# Nanobody design against a Bacillaceae HNH endonuclease

Target, an HNH endonuclease from Bacillaceae (possibly one domain of it): MKNRYEVIGETTVIFIKRRNGDVFNTFIDTADLEKVKAFPGSWYVNHHKKSGAYYVMANMETEGGKKTLVGLHRFIMNPPDDKVVDHYDRNTLNNKRKNLRIVTAAQNNQNTSLQKNNKTGARGVYWCTHRNKYRAYVKHKGKYHYFGYYLTVEDAAVAAENGRKKLLPYAN

Starting nanobody, numbered sequentially along the chain like the target: QVQLVESGGGLVQAGGSLRLSCAASGFTSPINYVAWYRQAPGKEREWVAAILVGRGSTKYADSVKGRFTISRDNAKNTVYLQMNSLKPEDTAVYYCYVANTDSYWGQGTQVTVSA

The structures and binding outcomes described here were all computed, the outcomes from predicted interface scores; none has been measured, so whether any of these designs binds is unknown.

## N100K and T101P

Both replacements fell in CDR3. In the baseline, the backbone of Asn100 hydrogen-bonded to the target's Lys35, while Thr101 made only slight contact with the target's Asp32 and Arg97.

The double mutant scored level with the baseline, which stayed as it was. Lys100 lost its predecessor's contact, but Pro101 formed a backbone-to-backbone hydrogen bond with the same Lys35. The nanobody's Asn32 gave up its bonds to Lys35 and the Phe75 backbone and gained one to Asn78. These gains and losses may roughly cancel.

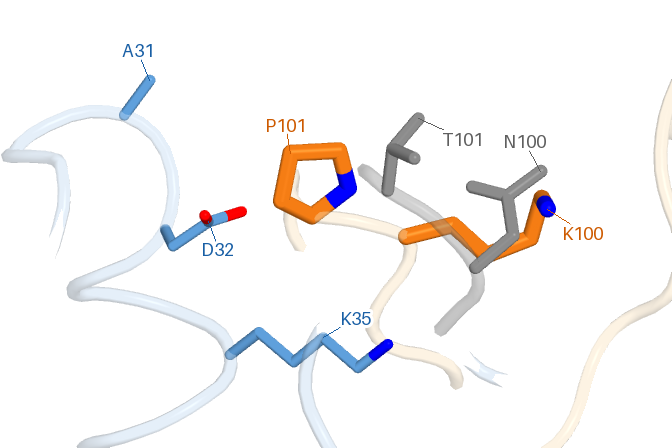
N100K and T101P near the target's Ala31, Asp32 and Lys35, with the old side chains in gray, the new ones in orange and the target's residues in blue; the starting binder is laid onto the mutant's pose. Here and below, any dashes link polar atoms that lie close in one sampled model; the text goes by what most predictions agree on, which may be fewer bonds.

## P30R and N32Q

These CDR1 replacements faced the target's 74–79 stretch. Pro30 offered only a backbone hydrogen bond to Asn78. The side chain of Asn32 bonded to Lys35 and to the backbone of Phe75, and rested against Asn78.

The calculation favored this mutant, and both replacements were carried forward. Arg30 kept the backbone bond and added side-chain bonds to Asn78 and to the backbones of Asn78 and Pro79. Gln32 kept the bonds of Asn32, added one to the Arg74 backbone and also lay against Phe75. Longer polar side chains probably reach more partners here, though the pair was tested together and neither can take the credit alone.

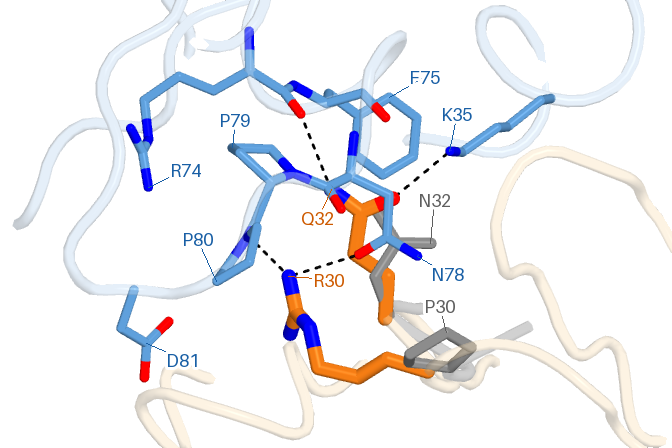
P30R and N32Q beside the target's Lys35, Arg74, Phe75, Asn78, Pro79, Pro80 and Asp81.

## Y33F and S103G

Tyr33, in CDR1, sat among the target's Ala38, Phe39, Pro40 and Phe75, and its side chain hydrogen-bonded to the backbone of Ala38. Ser103, in CDR3, rested against Glu34.

By the score, this mutant was superior to the baseline, and it became the new one. Phe33 kept all four neighbors but lost the hydrogen bond, and Gly103 had no lasting contact with the target. The contact list, being shorter, does not explain the gain. One possibility is that a purely nonpolar ring suits this largely nonpolar pocket better, but the effect of Gly103 was not separated.

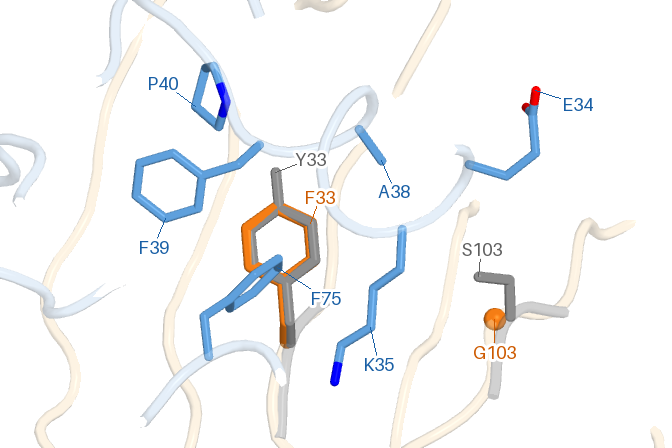
Y33F and S103G near the target's Glu34, Lys35, Ala38, Phe39, Pro40 and Phe75.

## Y97N

Tyr97, in CDR3, laid its ring against the target's Ala38. This replacement was made alone.

The mutant was expected to be a much weaker binder, and the baseline was kept. Asn97 made no lasting contact with the target. Backbone bonds from Arg30 to Asn78 and from Asn100 to Lys35 also disappeared, as did the bond from Gln32 to the Arg74 backbone. A new salt bridge between the nanobody's Arg55 and the target's Asp81 did not make up for this. The small, polar Asn probably cannot replace the aromatic surface that Tyr97 offers Ala38.

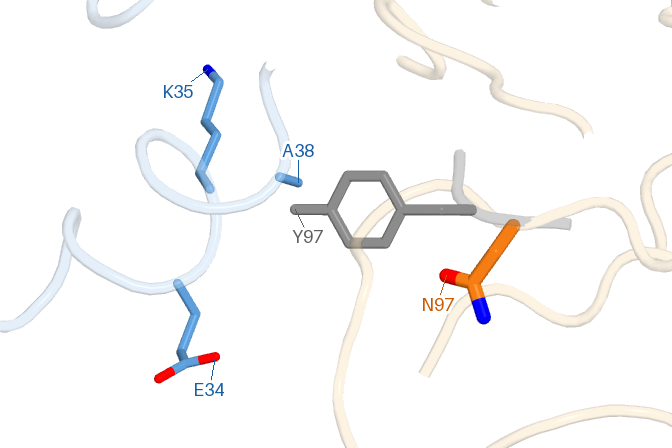
Y97N near the target's Glu34, Lys35 and Ala38.

## L52T and T101L

Leu52, in CDR2, was buried against the target's Met60, Val70 and Phe75. Thr101, in CDR3, made a backbone hydrogen bond to Arg97.

Predicted affinity was far lower for this mutant, so neither replacement was kept. Thr52 touched only Met60. Leu101 did well by comparison, with backbone bonds to Lys35 and Arg97 and new contact with Met77. The likelier source of the loss is therefore position 52, where a smaller, more polar side chain gave up nonpolar contact, but the two changes were not tested apart.

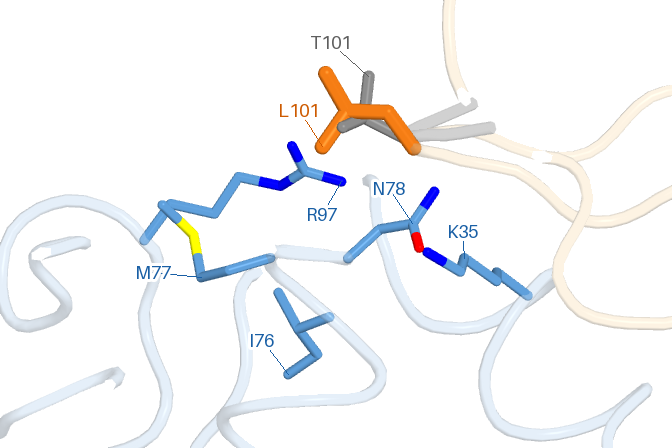
T101L near the target's Lys35, Ile76, Met77, Asn78 and Arg97.

## R30K and F33K

Arg30 held Asn78 through backbone and side-chain hydrogen bonds and also bonded to the backbone of Pro79. Phe33 filled the pocket formed by Ala38, Phe39, Pro40 and Phe75.

The mutant scored far below the baseline and was dropped. The model did not settle on a reliable arrangement of the complex, so there are no new contacts to interpret. A charged Lys33 facing nonpolar side chains is a plausible cause; the share due to Lys30 is unknown.

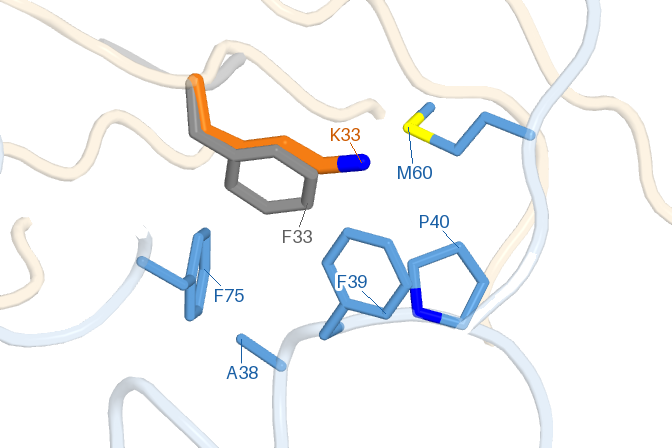
F33K, laid onto the earlier design's pose, near the target's Ala38, Phe39, Pro40, Met60 and Phe75.

## T101P

This replacement had been tried before alongside N100K; here it stood alone on the improved baseline. Thr101 made a backbone hydrogen bond to the target's Arg97.

The calculation disfavored the mutant, and Thr101 stayed. Pro101 made only passing contact with Lys35 and Arg97. The backbone bonds of Arg30 to Asn78 and Asn100 to Lys35 were lost too, along with Gln32's bond to the Arg74 backbone. Proline has no backbone N–H to donate and stiffens the chain, which may have disturbed the loop.

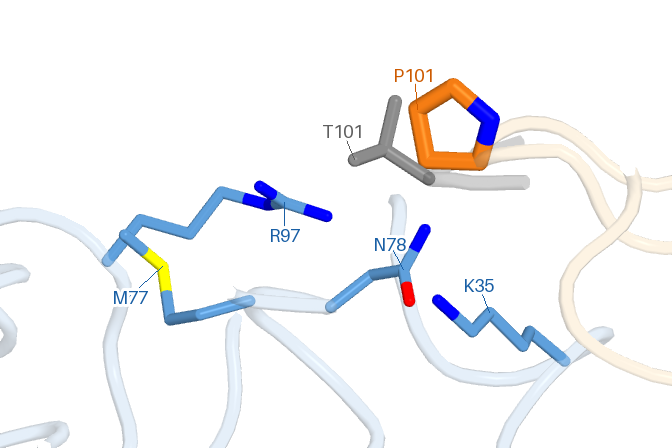
T101P near the target's Lys35, Met77, Asn78 and Arg97.

## F33L and Y97V

Both replacements exchanged an aromatic ring for a smaller aliphatic side chain. Phe33 contacted Ala38, Phe39, Pro40 and Phe75; Tyr97 contacted Ala38.

This mutant was inferior by the score, and the baseline was unchanged. Leu33 kept only Phe39 and Phe75, while Val97 still met Ala38. Tyr37 and Lys59 gained hydrogen bonds to the backbones of Lys37 and Pro40, but Gln32 lost its bond to the Arg74 backbone and Leu52 its contact with Val70. Reduced nonpolar coverage probably contributed, though the two positions cannot be separated.

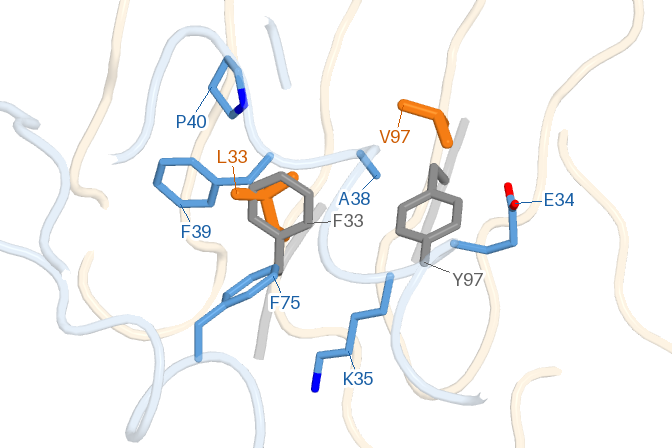
F33L and Y97V near the target's Glu34, Lys35, Ala38, Phe39, Pro40 and Phe75.

## Q32H and T101D

Gln32 hydrogen-bonded to Lys35 and to the backbones of Arg74 and Phe75, and lay against Phe75 and Asn78. Thr101 contributed its backbone bond to Arg97.

The mutant was expected to be a weaker binder and was not adopted. His32 kept the bonds to Lys35 and the Phe75 backbone but lost the one to Arg74. Asp101 kept the backbone bond to Arg97, with no salt bridge despite the opposite charges. The missing Arg74 bond may matter, but the contacts explain the drop only in part.

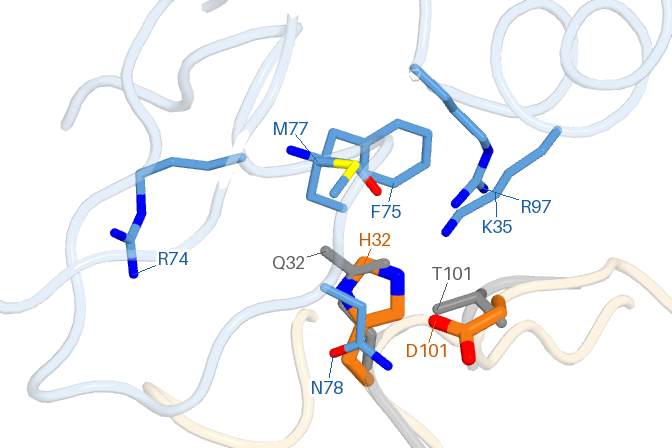
Q32H and T101D near the target's Lys35, Arg74, Phe75, Met77, Asn78 and Arg97.

## I51L

Ile51, in CDR2, only grazed the target's Met60.

The score barely distinguished this mutant from the baseline, and Ile51 was retained. Leu51 touched Met60 just as lightly, while Phe33 lost its contact with Ala38. Exchanging one nonpolar side chain for another of the same size, at the edge of the contact area, would be expected to change little.

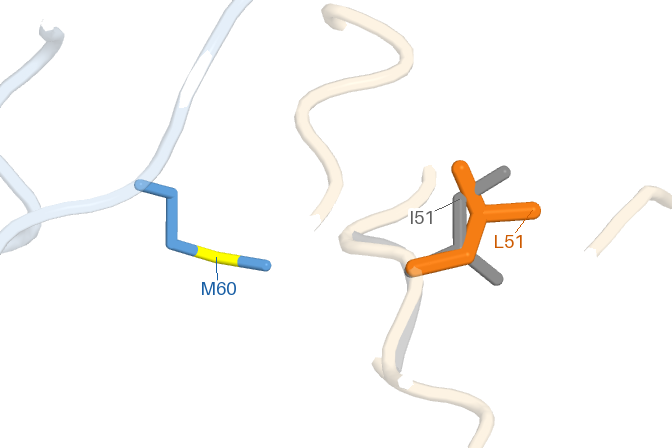
I51L near the target's Met60.

## S57G

Ser57, in CDR2, rested against the target's Met60.

Predicted affinity was essentially unchanged, and Ser57 stayed. Gly57 brushed Met60 and Glu61. Lys59 picked up contact with Met60 as Leu52 lost it. Ser57 is small, so its side chain was probably contributing little.

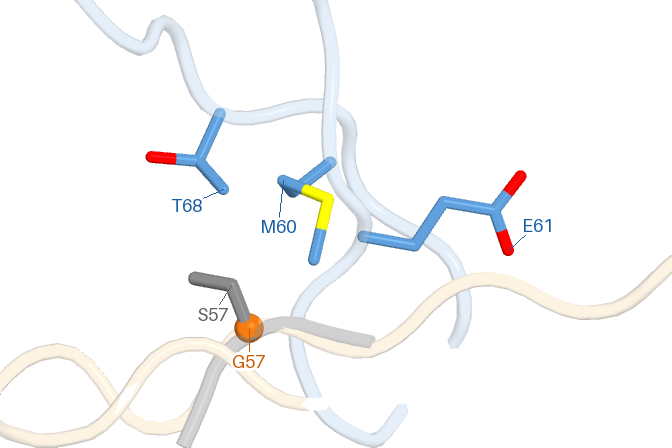
S57G near the target's Met60, Glu61 and Thr68.

## Q32N and F33Y

This mutant restored the starting residues at two CDR1 positions while keeping Arg30 and Gly103. Gln32 held Lys35 and the backbones of Arg74 and Phe75; Phe33 sat among Ala38, Phe39, Pro40 and Phe75.

It scored far below the baseline, which was kept. Asn32 retained the bond to the Phe75 backbone but lost those to Lys35 and the Arg74 backbone. Tyr33 regained its hydrogen bond to the Ala38 backbone and kept its four neighbors. The shorter Asn32 probably accounts for part of the loss; how much Tyr33 adds is unresolved.

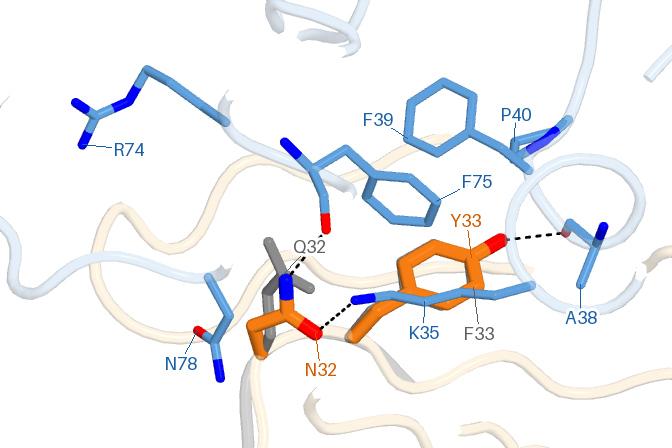
Q32N and F33Y near the target's Lys35, Ala38, Phe39, Pro40, Arg74, Phe75 and Asn78.

## S57W

Here Ser57, which touched only Met60, gave way to the largest aromatic side chain.

The mutant scored above the baseline and replaced it. Trp57 spread over Met60, Thr62, Thr68 and Val70, and Lys59 gained a hydrogen bond to the Pro40 backbone. As this was a single replacement, the gain belongs to it, probably because the broad ring covers target surface that Ser57 left open.

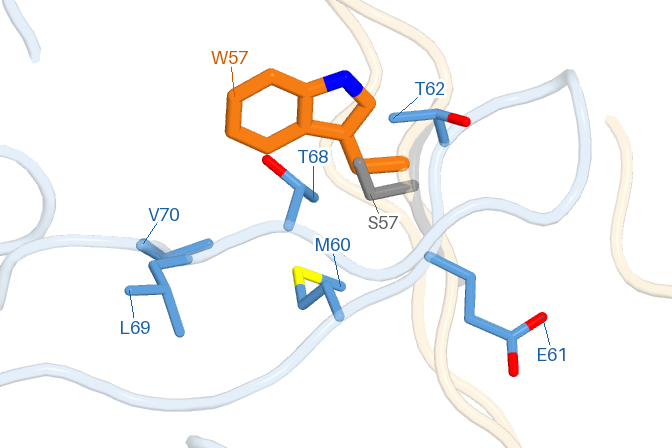
S57W near the target's Met60, Glu61, Thr62, Thr68, Leu69 and Val70.

## F33E

Phe33 still occupied the pocket of Ala38, Phe39, Pro40 and Phe75. This time it was replaced alone, by an acidic residue.

The calculation strongly disfavored the mutant, and Phe33 stayed. No dependable pose emerged, so its contacts cannot be read. A negative charge is likely to be poorly accommodated among these nonpolar neighbors.

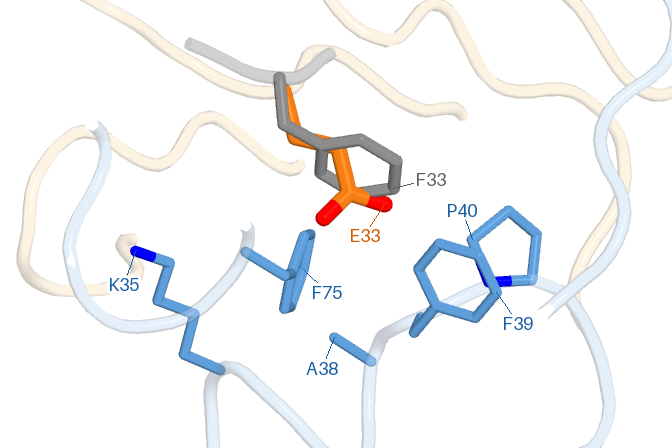
F33E near the target's Lys35, Ala38, Phe39, Pro40 and Phe75.

## R30L and L52W

Arg30 hydrogen-bonded to Asn78 and to the backbone of Pro79. Leu52 contacted Met60, Val70 and Phe75.

The mutant was inferior by the score, and both replacements were discarded. Leu30 kept only the backbone bond to Asn78. Trp52 held its predecessor's contacts and added Phe39, but Gln32 lost its bonds to Lys35 and the Phe75 backbone, and Ala99 its contact with Lys35. Leu30 cannot make the side-chain hydrogen bonds of Arg30, which may explain some of the deficit; the effect of Trp52 was not isolated.

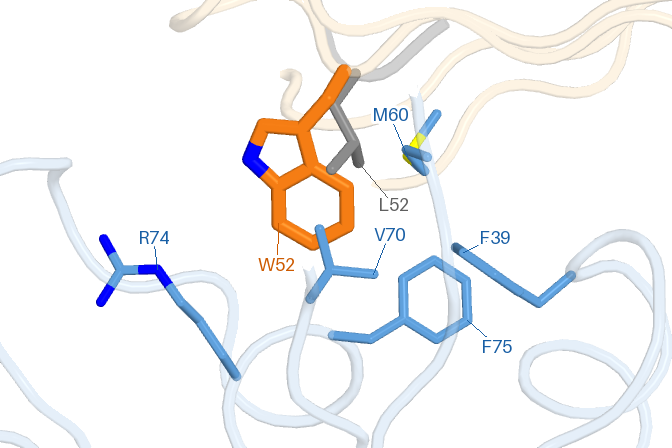
L52W near the target's Phe39, Met60, Val70, Arg74 and Phe75.

## L52I and T101N

Leu52 again contacted Met60, Val70 and Phe75. In this baseline, Thr101 made only light contact with Lys35, Asn78 and Arg97.

The mutant came out even with the baseline, which stood. Ile52 kept only Met60, while Asn101 gained a hydrogen bond to Asn78. The new polar contact may have offset the lost nonpolar ones.

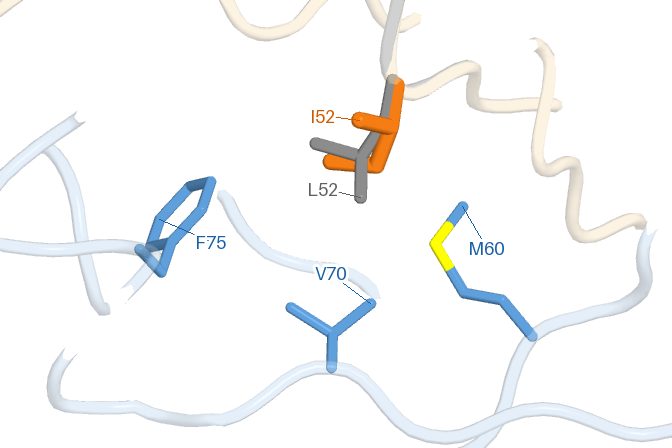
L52I near the target's Met60, Val70 and Phe75.

## The best design

The overall best was the S57W mutant, which also carried P30R, N32Q, Y33F and S103G. It scored far above the starting nanobody.

Best design: QVQLVESGGGLVQAGGSLRLSCAASGFTSRIQFVAWYRQAPGKEREWVAAILVGRGWTKYADSVKGRFTISRDNAKNTVYLQMNSLKPEDTAVYYCYVANTDGYWGQGTQVTVSA

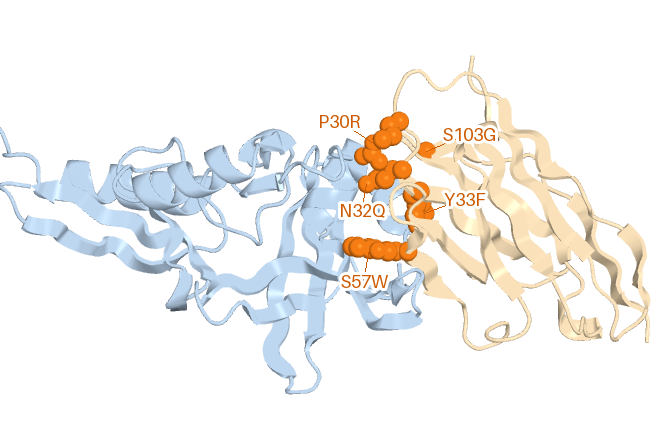
The whole complex, with the target in pale blue, the nanobody in pale orange and the side chains that differ from the start as orange spheres.

## What this target wants from a binder

The predictions favor an aromatic, uncharged residue at position 33, facing Ala38, Phe39, Pro40 and Phe75. Glu33 alone was strongly disfavored, and Lys33 and Leu33 also lost ground in double mutants. Phe33 is the best-supported choice, but its advantage over Tyr33 was never isolated.

Position 97 favors Tyr against Ala38: Asn97 alone was far worse, and Val97 was worse in a pair. Position 57 rewards a broad aromatic side chain over Met60, Thr62, Thr68 and Val70, whereas Ser57 and Gly57 scored alike. Position 52 appears to want a medium-sized aliphatic side chain. Ile52 was tolerated alongside T101N, while Thr52 and Trp52 appeared only in losing pairs.

Around Lys35 and residues 74–79, long polar side chains look best: Arg30 and Gln32 arrived together in a gain, and every pair that altered either one afterwards scored lower. Position 101 offered no improvement in any form tried, and Pro101 alone was unfavorable. Gly103 is at least compatible with the best design, though its own effect is unknown.

The patterns to avoid are charge in the position 33 pocket, loss of the ring at position 97 and proline at position 101. Trp47, Ala50, Thr58, Lys59 and Ala99 also touch the target in the best design, but they were never varied, so their importance remains open.